Shaping a minibinder against a Saccharothrix acyl carrier protein

The site on this acyl carrier protein from Saccharothrix mixes oily side chains with serines and acidic residues. A binder must cover the hydrophobic surface while leaving the polar groups either water or a new partner.

Target: MTTAVPTHAEALAVVRGELARQLAVDVELIPPTARVYELPEVDSMKLMAALVAIEQRYGVTVEQSAEVVHLTIDELTAILVTTIEGQRA

Starting binder: LREAFEESRSAFEALYSKMLSIAIKEGDEKKAKKLRKIREEFEKELEKLEEDEDVTELDIKELLLKYEMKLFFELRKN

This is the structural model for those sequences.
Amino acid sequence: MTTAVPTHAEALAVVRGELARQLAVDVELIPPTARVYELPEVDSMKLMAALVAIEQRYGVTVEQSAEVVHLTIDELTAILVTTIEGQRA
Amino acid sequence: LREAFEESRSAFEALYSKMLSIAIKEGDEKKAKKLRKIREEFEKELEKLEEDEDVTELDIKELLLKYEMKLFFELRKN
């Protein structure tokens, strides 16, 4: 049985929330237009923790590319949704 | 700016050394070779930034984060 694919807005909220939690910052500091490397307090361990938590929440494995640091939060969310669609279809 | 370069080099080396040690301890020569290549690429790219007149601390942070993520993704592979 497959779990419903989240909307972009639902996935965006999860991504922003998890990043805010790992970085210990207010979610308002993580706008969808910011690039990952621009985020306050970001480091590789916190970013990995956030990515793993997101993957575990949706039961997926997201593309393992260091280029993720250049993506906007919106772009990361789009890739996540696409990945979920592909792994649940 | 020089301090940012030195801090980035130090941070990368600390993480790299730990991950390389893990790969060596596990006898995973293939992973150790890939980790060493990632280190070589990082040093080369950092050198390019050191020569760039317009480099910012954010550019250095971006490079460091990218290459640290490369280390994590390599170690994560099974």

All structures and outcomes here are computed, and none has been confirmed by experiment. The 78-residue binder meets the target mainly through its third helix, which holds every changed position unless another location is given. Each round modifies the running best and is compared with it.

Round 1 makes the change Lys66→Tyr. The lysine forms a salt bridge with target Glu67 and rests against target Val69. Predicted affinity rises, and this design becomes the running best. The tyrosine hydrogen-bonds to the same glutamate and lies across target Ala66, Glu67, Val69 and His70. Its ring probably repays the lost charge pairing by covering more surface.

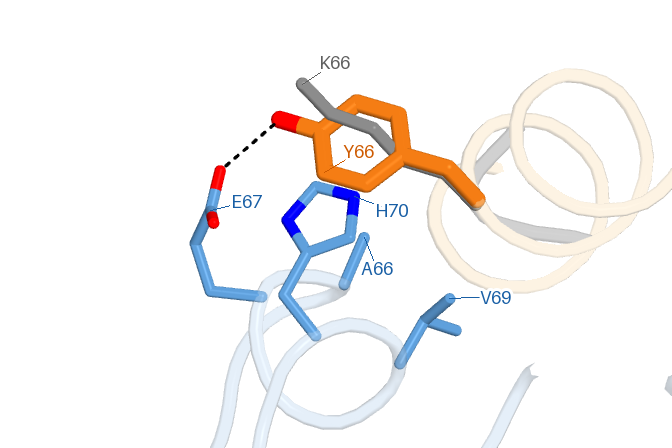
Lys66→Tyr, with the old side chain in gray, the new one in orange, and target Ala66, Glu67, Val69 and His70 in blue. Throughout, dashed lines are the polar contacts of just the one model drawn; a bond that most other predictions lack is treated as absent in the text.

Round 2 combines Lys61→Arg and Phe72→Tyr. The lysine hydrogen-bonds to the backbone of target Tyr37 and Leu39, while the phenylalanine covers target Ser44, Met45 and Met48. Predicted affinity holds about level, so neither change is kept. The arginine only grazes the target, the tyrosine retains the old ring's neighbors, and binder Arg76 gains a hydrogen bond to target Gln64. Losses and gains may cancel.

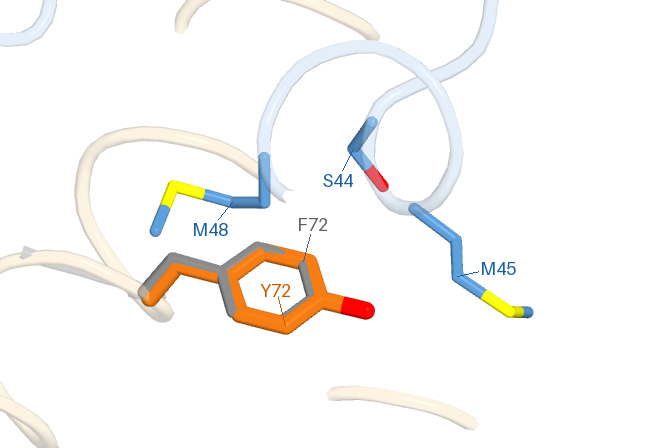
Phe72→Tyr beside target Ser44, Met45 and Met48.

Round 3 tries Ser21→Lys in the first helix, Tyr66→Lys and Leu75→Phe. Of the old residues, only the tyrosine steadily touches the target, around Glu67. Predicted affinity falls, and the set is dropped. The restored lysine regains its salt bridge but lacks the ring's contacts with target Ala66 and His70. This agrees with round 1, though the other changes may contribute.

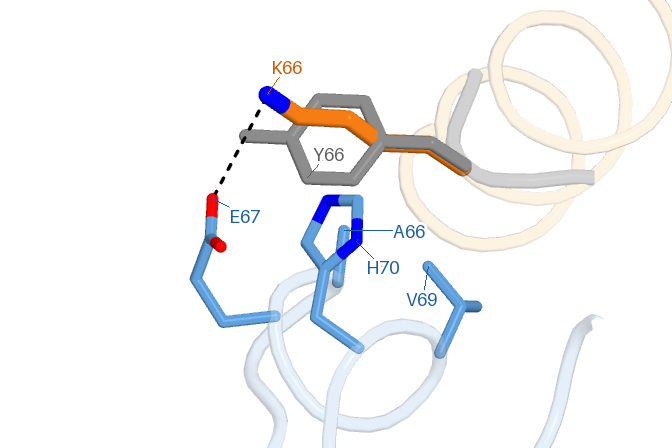
Tyr66→Lys beside target Ala66, Glu67, Val69 and His70.

Round 4 pairs Leu65→Glu with Glu68→Arg. The leucine nestles among target Tyr37, Val42, Asp43, Ser44, Leu47 and Val69, and the glutamate hydrogen-bonds to target Ser44. A steep fall in predicted affinity leaves the running best in place. Binder Glu65 hydrogen-bonds to that serine but abandons most of the hydrophobic contacts, and the arginine hardly reaches the target. Putting a carboxylate in an oily pocket beside target Asp43 is probably costly.

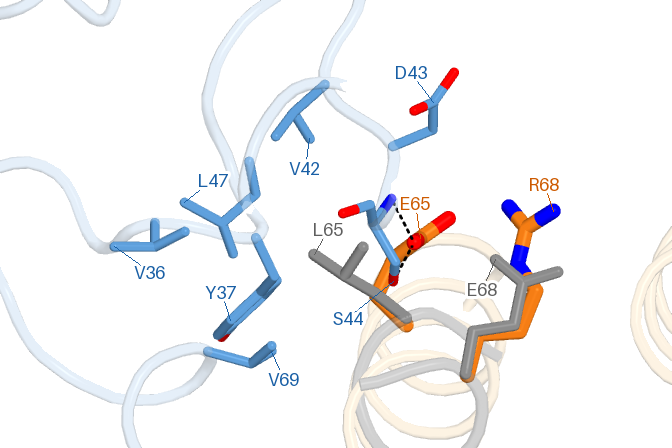
Leu65→Glu and Glu68→Arg near target Tyr37, Asp43, Ser44 and Leu47.

Round 5 introduces Glu68→Gln and Met69→Asn. Both old residues touch target Ser44, and the methionine also reaches target Leu47, Ala66 and Val69. Predicted affinity falls sharply, and both changes are discarded. The binder cannot be placed reliably, so its new contacts are unknown. A short, polar asparagine would plausibly be a poor substitute for methionine on this hydrophobic surface.

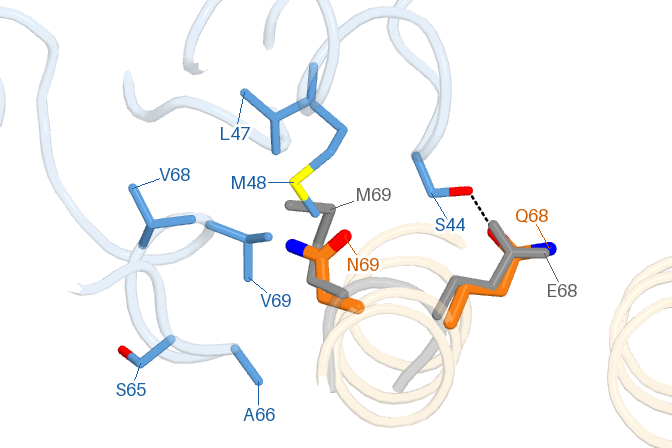
Met69→Asn and Glu68→Gln with target Ser44, Leu47, Met48 and Val69.

Round 6 makes Leu15→Lys in the first helix and Arg76→Leu. The old leucine brushes target Ser44, while the arginine leans on target Met48 and forms a salt bridge with target Glu55. Predicted affinity is essentially unchanged, and the running best stands. Both replacements make only glancing contact, which suggests that this salt bridge adds little.

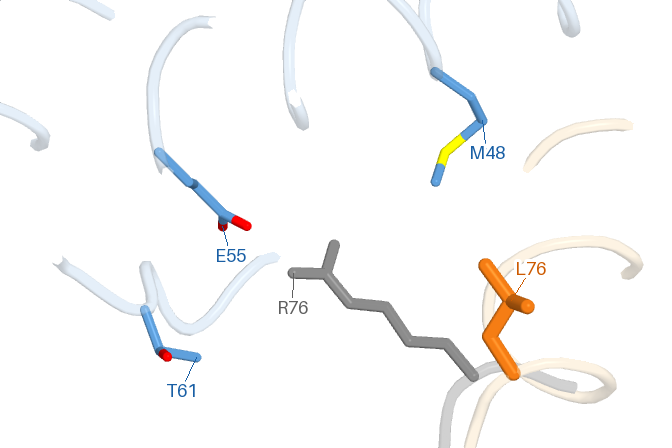
Arg76→Leu with target Met48, Glu55 and Thr61.

Round 7 brings together Tyr66→Leu, Glu68→Gln and Phe73→Leu. The tyrosine and glutamate hydrogen-bond to target Glu67 and Ser44 respectively, and the phenylalanine sits against target Met48, Gln64, Ser65 and Ala66. Predicted affinity falls a long way, and nothing is kept. All three replacements still touch the target, but both hydrogen bonds vanish and binder Leu73 misses target Met48. Any of these losses could matter.

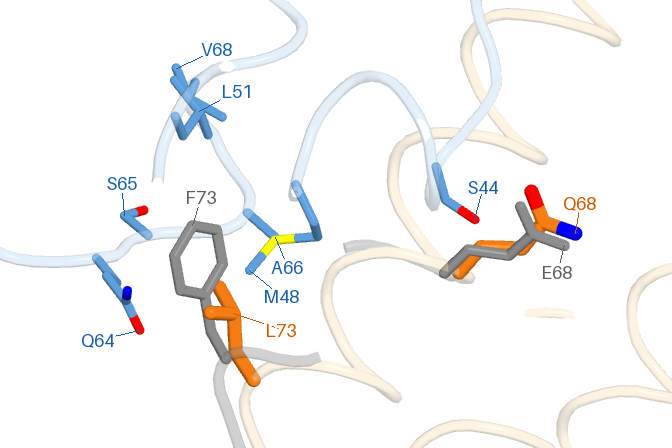
Phe73→Leu and Glu68→Gln near target Ser44, Met48, Gln64 and Ala66.

Round 8 tests Phe73→Leu alone, replacing the ring that spans target Met48 and Gln64 through Ala66. Predicted affinity falls, so the phenylalanine stays. This time the leucine reaches target Met48 but misses target Ala66, as though too small to cover both. The milder loss suggests that the other changes in round 7 did harm too.

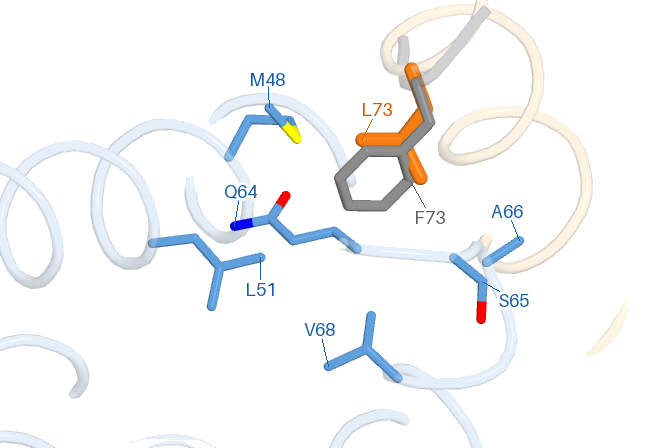
Phe73→Leu beside target Met48, Gln64, Ser65 and Ala66.

Round 9 combines Met19→Leu in the first helix, Glu53→Pro in a loop, and Phe72→Leu. Only the phenylalanine has steady partners, target Ser44, Met45 and Met48. Predicted affinity rises, and all three changes enter the running best. Binder Leu72 keeps those partners, and binder Arg76 now rests on target Gln64. Leucine may fit the methionines more comfortably, or proline may stiffen the loop, but their effects cannot be separated.

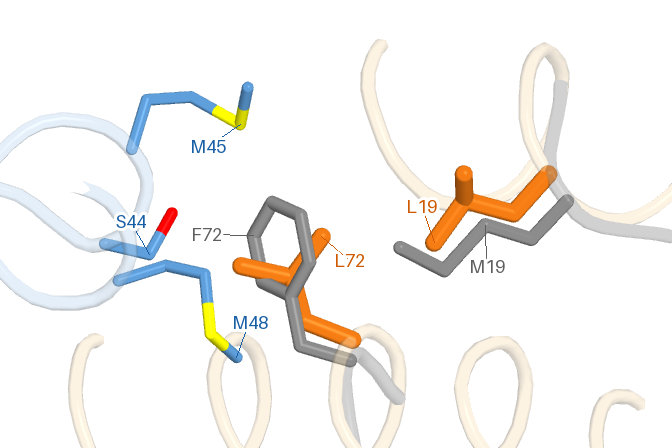
Phe72→Leu and Met19→Leu, shown with target Ser44, Met45 and Met48.

Round 10 tries Arg2→Pro at the start of the first helix and Leu75→Ala. Neither old residue has a lasting contact with the target. The result is a rise in predicted affinity, and both changes are carried forward. The new residues also lie off the interface, so contacts do not explain the gain.

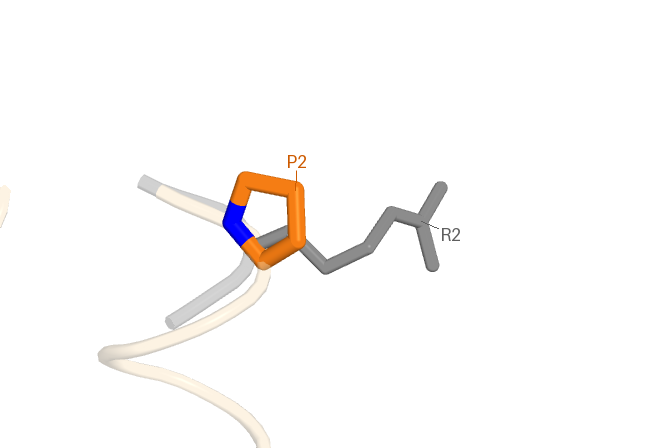
Arg2→Pro, with no target residue near enough to draw.

Round 11 makes the single change Leu65→Phe, in the pocket lined by target Tyr37, Val42, Leu47 and Val69. Predicted affinity falls steeply, and the leucine is retained. The ring adds contact with target Val36, but binder Lys61 loses its hydrogen bonds to the target backbone and binder Met69 leaves target Met48. The extra bulk probably shifts the helix.

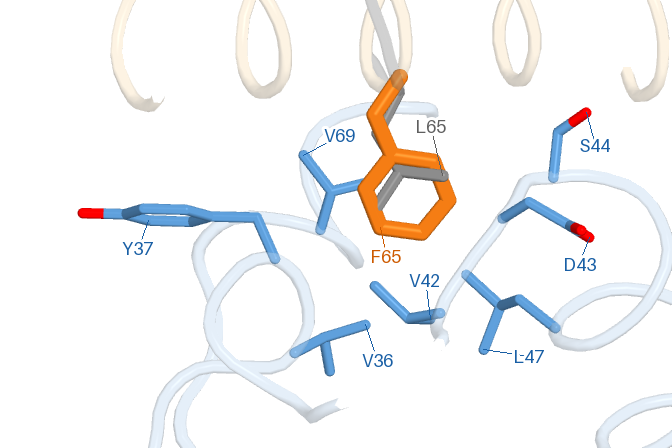
Leu65→Phe among target Val36, Tyr37, Val42, Leu47 and Val69.

Round 12 pairs Glu62→Tyr with Met69→His. The glutamate touches target Tyr37 and hydrogen-bonds to target His70, while the methionine lies among target Ser44, Leu47, Met48, Ala66 and Val69. With a large fall in predicted affinity, the pair is set aside. The tyrosine keeps the glutamate's neighbors without the hydrogen bond, and the new histidine misses target Ser44 and Ala66. Binder Leu65, Tyr66 and Phe73 also lose contacts, perhaps because a rigid, polar ring cannot settle where methionine does.

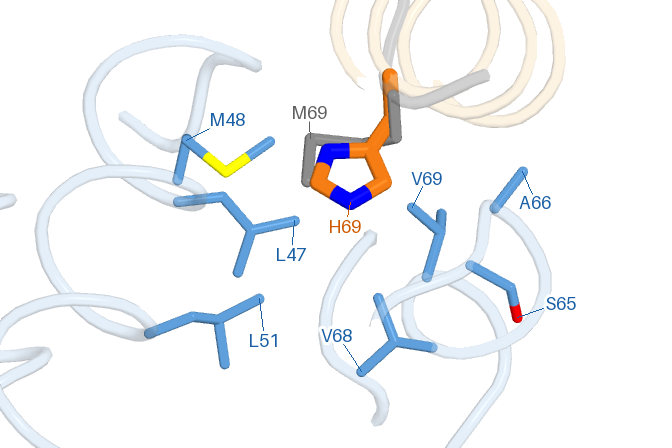
Met69→His near target Leu47, Met48, Val68 and Val69.

Round 13 introduces Tyr66→Phe, Glu68→Lys and Leu72→Gln. The tyrosine and glutamate hydrogen-bond to target Glu67 and Ser44, and the leucine covers target Met45 and Met48. Predicted affinity falls, leaving the running best as it was. Both original hydrogen bonds disappear, and the glutamine bonds to target Ser44 but leaves the methionines. Polar and hydrophobic losses may share the blame.

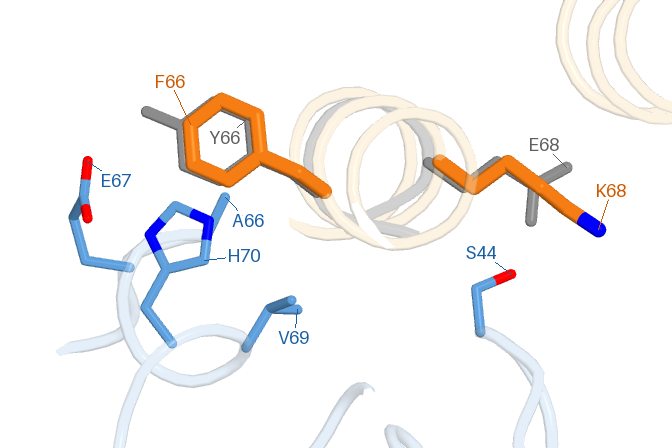
Tyr66→Phe and Glu68→Lys with target Ser44, Ala66, Glu67 and His70.

Round 14 makes Tyr66→Lys and Phe73→Tyr. The old tyrosine lies on target Ala66, Glu67 and His70, and the phenylalanine's neighbors include target Met48 and Val68. Here predicted affinity falls, and neither change survives. The lysine again trades ring contacts for a salt bridge, binder Tyr73 misses target Val68, and binder Arg76 parts from target Glu55. Given round 1, the lysine alone could explain the result.

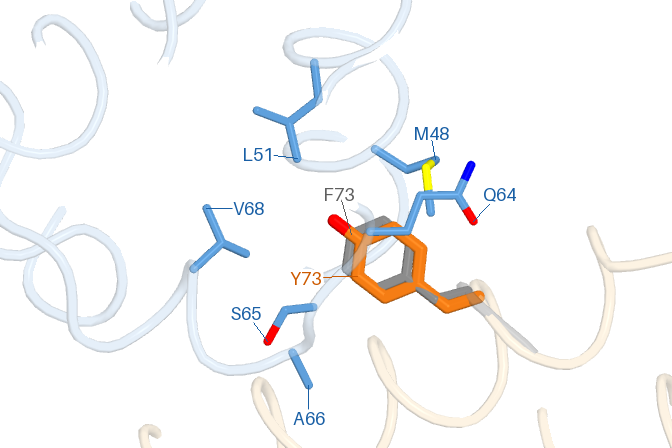
Phe73→Tyr beside target Met48, Gln64, Ala66 and Val68.

Round 15 combines Leu15→Val in the first helix, Leu65→Ala and Lys70→Gln. The old residues respectively skim target Ser44, fill the pocket beside target Tyr37, and touch target Ala66. Predicted affinity falls heavily, and the set is dropped. The valine and glutamine preserve their predecessors' contacts, but the alanine reaches only target Val69. An underfilled pocket is the likeliest cause.

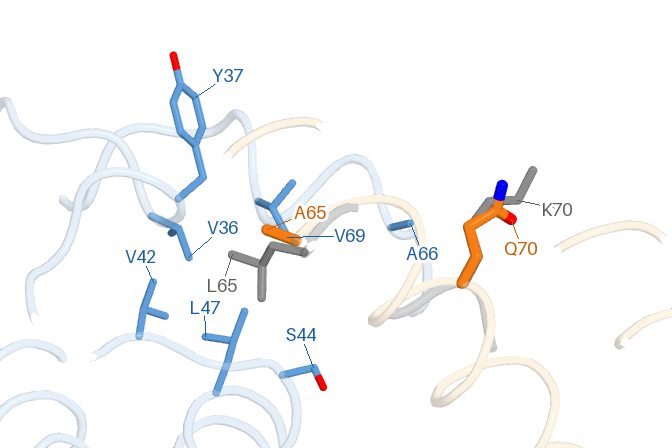
Leu65→Ala and Lys70→Gln near target Tyr37, Leu47, Ala66 and Val69.

Round 16 tries Glu68→Lys and Leu72→Tyr. The glutamate hydrogen-bonds to target Ser44, and the leucine touches that serine and target Met45 and Met48. Predicted affinity falls sharply, so both are rejected. The lysine lacks the hydrogen bond, and the tyrosine misses target Met48. Because tyrosine is tolerated here in round 2, suspicion leans toward the lysine, although that earlier comparison was with phenylalanine.

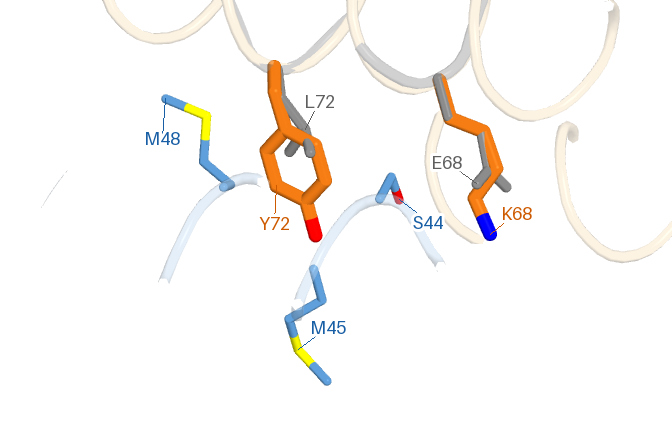
Leu72→Tyr and Glu68→Lys beside target Ser44, Met45 and Met48.

The best design overall comes from round 10 and carries Arg2→Pro, Met19→Leu, Glu53→Pro, Lys66→Tyr, Phe72→Leu and Leu75→Ala. Its interface is confidently modelled, and its predicted affinity is far above that of the starting binder.

Final binder: LPEAFEESRSAFEALYSKLLSIAIKEGDEKKAKKLRKIREEFEKELEKLEEDPDVTELDIKELLLYYEMKLLFEARKN

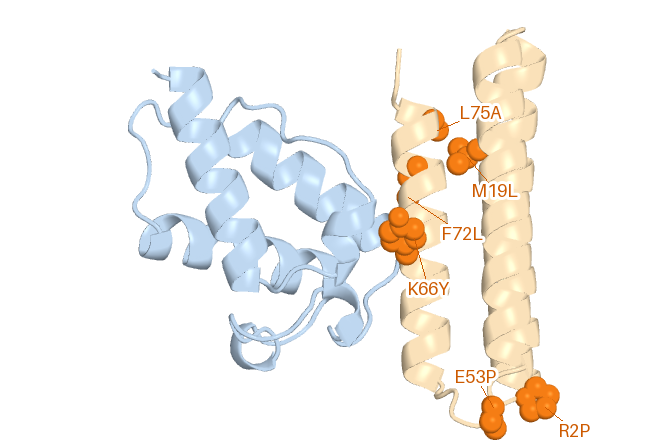
The final complex, with the target in pale blue, the binder in pale orange, and side chains that differ from the start as orange spheres.

Against this target, the predictions favor a helix with a closely fitted hydrophobic face. Binder position 65 wants leucine for the pocket around target Tyr37 and Leu47, since designs with a larger, smaller or charged residue there all fare much worse. The binder also does best with phenylalanine at 73 and with tyrosine at 66, where it combines broad contact with a hydrogen bond to target Glu67.

Evidence from combined changes is less direct, but it favors flexible methionine at binder position 69, leucine at 72, and glutamate at 68 to pair with target Ser44. Binder Lys61 and Glu62 supply further hydrogen bonds, while the salt bridge from binder Arg76 appears dispensable. The predictions argue against polar residues in the hydrophobic center, positive charge at binder position 68, and giving up a well-seated ring for a salt bridge.